The starting design is a 65-residue minibinder with two helices, set against a putative anti-sigma regulatory factor (a serine/threonine protein kinase) from Herpetosiphon. Helix 2 does nearly all the touching, lying across the target's helices and reaching a neighboring loop.

Target: MVDIVIPARIDLLVEIASTVRRFLQTLPIIEQHPQLIYNIELAVHEICTNIITHAYEFNNAGSIAINVRFYSLTNQLEINIYDWGKPFYADQRRLPDLEHGQEGGYGLFIVEQVLDSLCYRRTATGNHWQLIKQLGATYEHC

Starting binder: NKEKEIKKAEKDFEKEKKKARKEYEKKRKKAKSYKEKLAVLIDNWFQVKYLELQLARKLRKIREK

All the structures and binding outcomes here are computed predictions, not measurements.

The binder's Y34, K37 and L41 gather around target loop residue L98. In the middle, binder W45 and F46 share target I110, and farther along, binder L53 and R57 rest on target V14. Each candidate is made from the working design, meaning the best so far.

If R28N is engineered into this binder, the target is predicted to hold it about as tightly as before. On helix 1, R28 hydrogen bonds to the backbone of target E99, while asparagine only grazes L98 and E99. Binder K37 also loses its salt bridge to E99, so these polar links look dispensable. R28 stays.

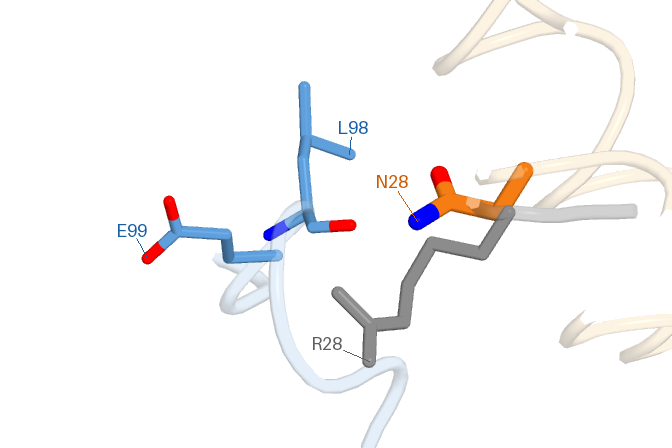
R28N beside target L98 and E99, with the old side chain gray, the new one orange and target residues blue. The close-ups each come from a single predicted structure, whose polar contacts are dashed; a bond that most other predictions lack is treated as absent in the text.

With I42E, predicted binding deteriorates versus the working design. The isoleucine lies against target I110 and Q113, and glutamate keeps only I110. A charge is probably unwelcome on this greasy patch, so I42 stays.

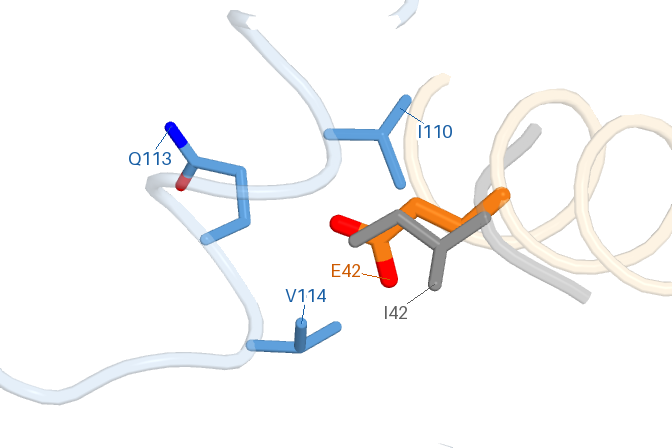
I42E with target I110, Q113 and V114.

As for F46L, the binder is expected to bind better. The phenylalanine touches target Y38, N39, L42, I110 and V114 and makes a backbone hydrogen bond to Y38. Leucine keeps just L42 and V114. Lost contacts hardly explain a gain, though a smaller hydrophobe may seat more easily. F46L joins the working design.

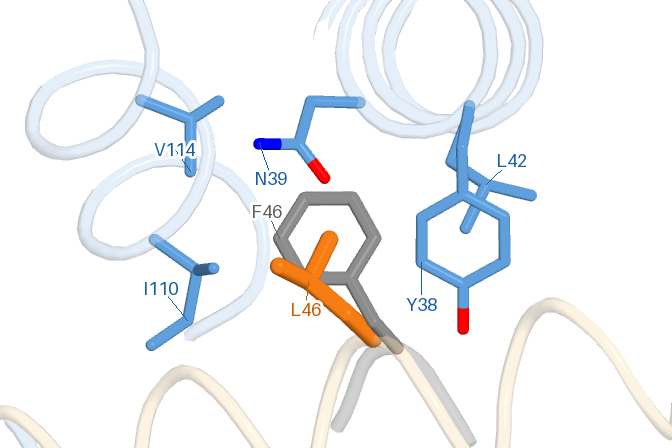
F46L with target Y38, N39, L42, I110 and V114.

W45A makes a far worse binder in the prediction. The tryptophan spans target E46, Y106, G107 and I110, and with alanine there is no reliable pose. In this background the big ring seems to anchor the middle of helix 2, and the mutation is dropped.

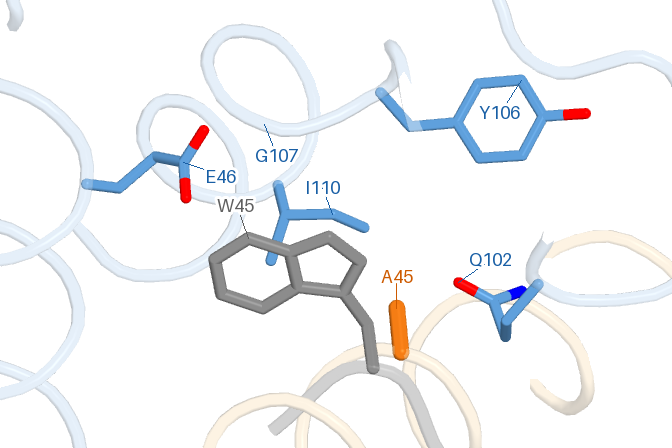
W45A with target E46, Q102, Y106, G107 and I110.

Put in R21F, and the target is predicted to find a looser partner. Neither side chain at this helix 1 position touches the target consistently, so contacts don't account for the loss. The working design is unchanged.

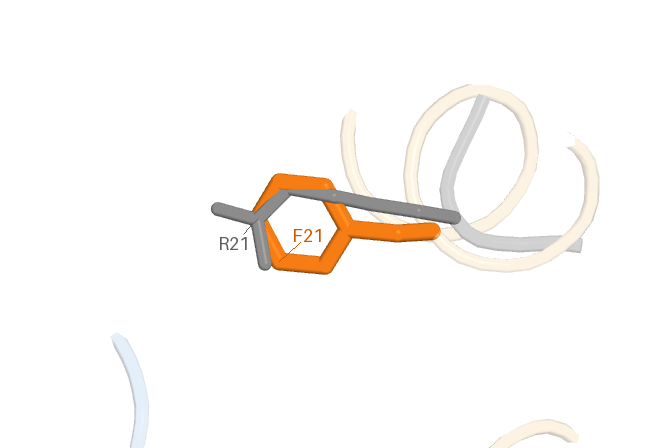
R21F, with no target residue near enough to draw.

For L53N, modelled binding falls below the working design. The leucine nestles among target V14, A17, E41 and L42, whereas the asparagine version has no well-defined placement. A polar amide is likely a poor substitute on this largely nonpolar surface. L53 stays.

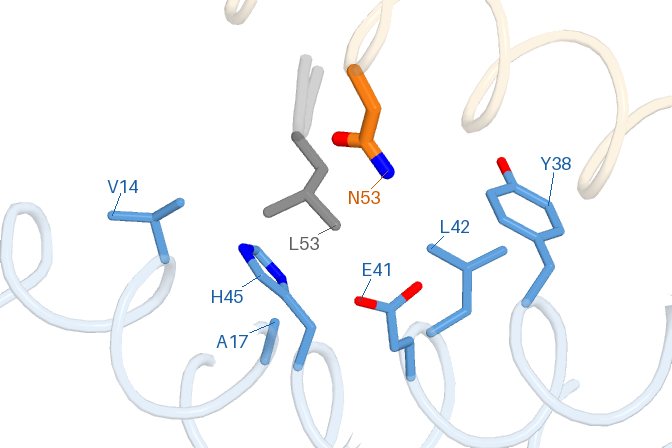
L53N with target V14, A17, Y38, E41, L42 and H45.

As for R21F/W45A, the binder ends up with better predicted binding, although each mutation hurts alone. The pose shifts. F21 now reaches target Q102 and E103, and A45 sits against target L42 and I110, giving up tryptophan's contacts with E46, Y106 and G107. Binder L38 gains target Q113 and binder L41 gains F109, while binder I42 leaves I110 and Q113. Plausibly, removing the tryptophan allows a new seating that the phenylalanine then stabilizes. Both are carried forward.

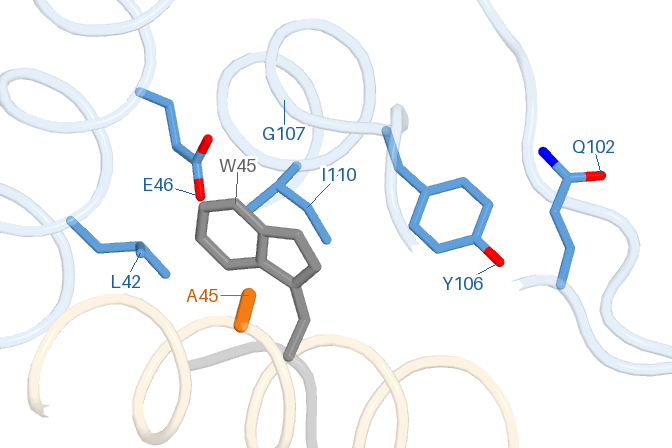
W45A in the R21F/W45A candidate, with target L42, E46, Q102, Y106, G107 and I110.

E25Q gives a much worse predicted binder. On helix 1, E25 only skims target H100, G101 and Q102, yet glutamine leaves no dependable pose. Such slight contacts don't explain it, though the negative charge may matter. E25 stays.

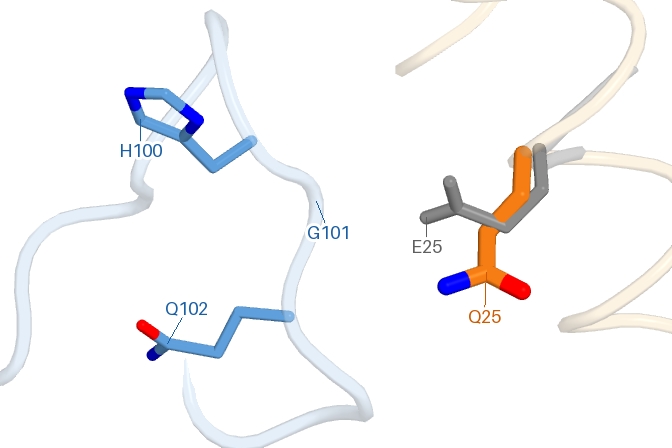
E25Q laid onto the earlier design's pose, with target H100, G101 and Q102.

If R63H goes in, the target is expected to find an essentially unchanged partner. Near the end of helix 2, R63 forms a salt bridge with target D11 but also sits near the like charge of target R9. Histidine simply rests on D11. Losing an attraction and a repulsion may even out, and R63 is kept.

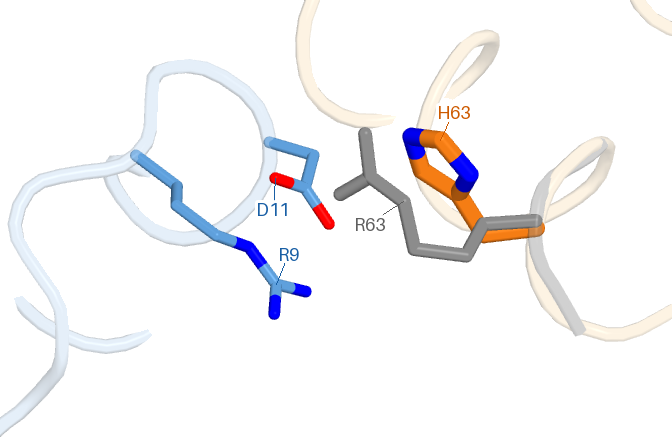
R63H with target R9 and D11.

With L41G/E52Y, computed binding deteriorates sharply. Binder L41 fits among target P96, L98, Y106, F109 and I110, while glycine scarcely reaches Y106 and I110. E52 trades its hydrogen bond to target H45 for tyrosine packing against target I10, L13, H45 and T49. The emptied hydrophobic site and glycine's poor helix propensity are natural suspects, but either mutation could be responsible. Neither is kept.

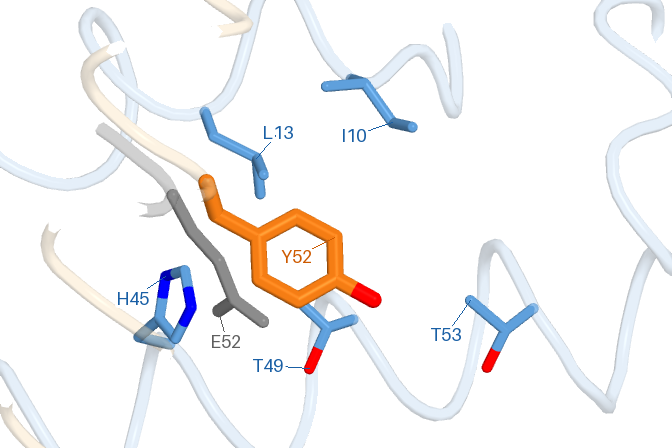
E52Y in the L41G/E52Y candidate, with target I10, L13, H45, T49 and T53.

As for A56S, the design is predicted to bind better. Alanine merely touches target D11. Serine keeps that contact and hydrogen bonds to the backbone of target I10, D11, L13 and V14, while binder L59 and R63 also settle onto D11. Backbone groups at the start of a helix often lack partners, which likely suits a small hydroxyl. A56S is carried forward.

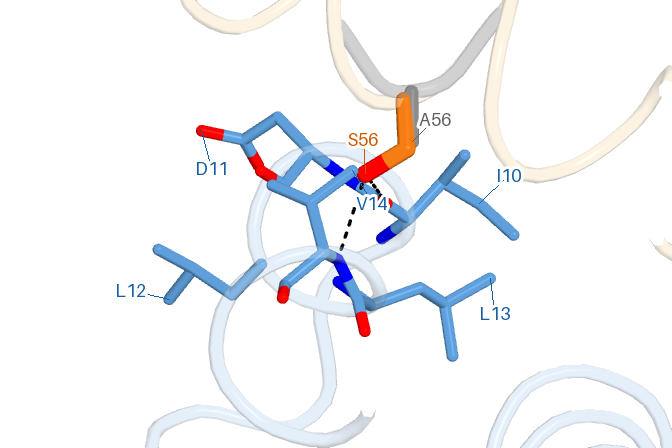
A56S with target I10, D11, L12, L13 and V14.

K49T yields a better binder, by prediction. In the current pose, lysine lies along target E41, L42 and H45 and forms a salt bridge with E41. Threonine keeps only L42 and H45, and binder S56 moves its packing from target D11 to V14. A compact side chain may fit here well enough to outweigh the lost ion pair. K49T joins the working design.

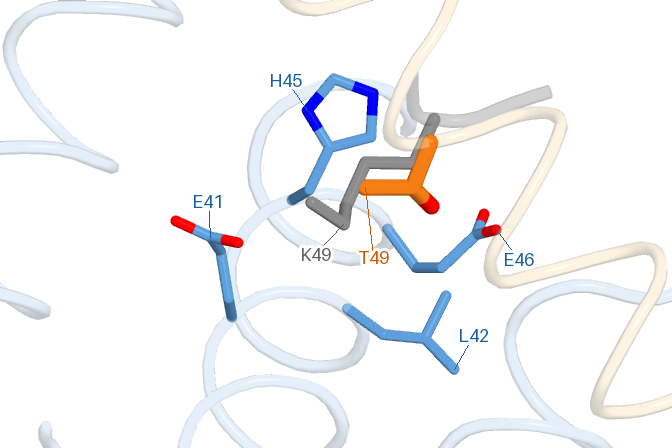
K49T with target E41, L42, H45 and E46.

Engineer in E25Y/E52K, and the target is predicted to find a far looser partner. Position 25 stays marginal, brushing target Q102 and E103 instead of G101 and Q102. K52 touches target H45 without glutamate's hydrogen bond, and binder L41 and L53 lose target L98 and H45, respectively. Two negative charges go at once, so the blame can't be assigned. Both glutamates stay.

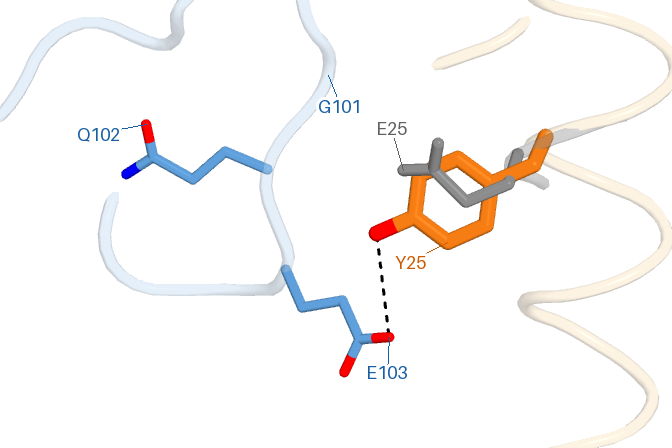
E25Y in the E25Y/E52K candidate, with target G101, Q102 and E103.

For L59E, predicted binding drops relative to the working design. Leucine leans on target D11, while glutamate hardly reaches I10 or D11. Repulsion between the two carboxylates is a reasonable reading, and L59 stays.

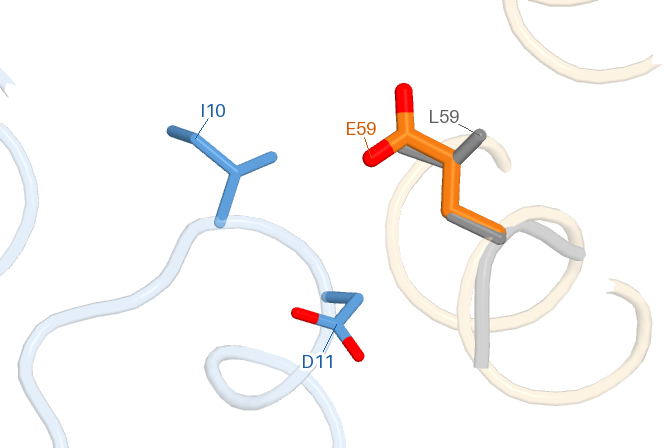
L59E with target I10 and D11.

As for R28K, the binder is expected to bind about as well as before. Arginine hydrogen bonds to the backbone of target E99 and touches H100 and G101, while lysine bonds to the backbone of L98 instead. As with asparagine earlier, the position seems forgiving. R28 is retained.

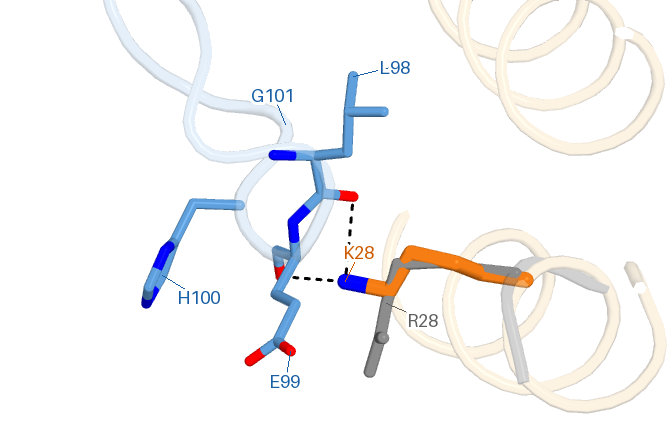
R28K with target L98, E99, H100 and G101.

L53D makes a far worse binder in the model. Leucine by now lies against target L13, A17 and H45, whereas aspartate only grazes V14 and A17. Binder S56 also loses its hydrogen bond to the backbone of target L13. Together with L53N, this suggests the site needs a hydrophobe, and L53 stays.

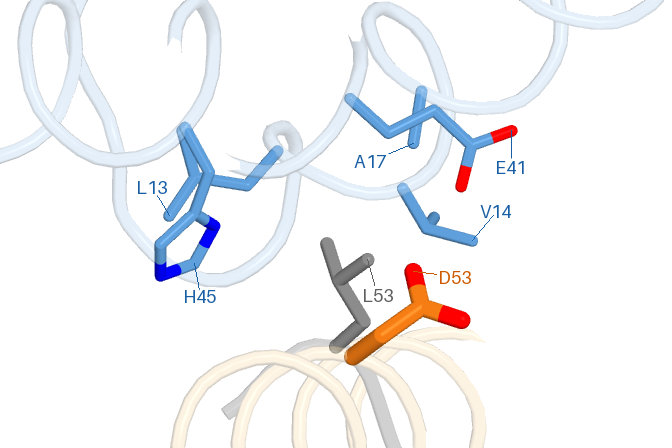
L53D with target L13, V14, A17, E41 and H45.

The best design overall carries R21F/W45A/F46L/K49T/A56S. It is predicted to bind far better than the start, with a confidently modelled interface.

Final binder: NKEKEIKKAEKDFEKEKKKAFKEYEKKRKKAKSYKEKLAVLIDNALQVTYLELQLSRKLRKIREK

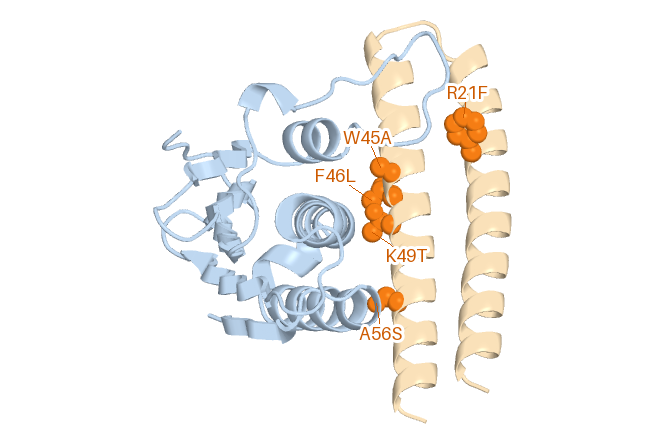
The final complex, with the target pale blue, the binder pale orange and side chains that differ from the start as orange spheres.

For this target, the predictions favor a hydrophobic stripe along helix 2: binder L41 in the cluster around target L98, Y106, F109 and I110, binder I42 on V114, and binder L53 against L13 and A17. Around target L42 they prefer modest side chains, with leucine at binder position 46, threonine at 49 and alanine at 45, that last one only when F21 is there to meet the target's loop. They also favor serine at 56 for hydrogen bonds to the backbone around target D11.

What they disfavor is glutamate at binder position 42 or 59, a polar residue at 53, and either half of R21F/W45A alone. E25 is best left in place, and probably L41 and E52 too, although those two were changed only in double mutants. Positions 28 and 63 look like the ones with room to vary.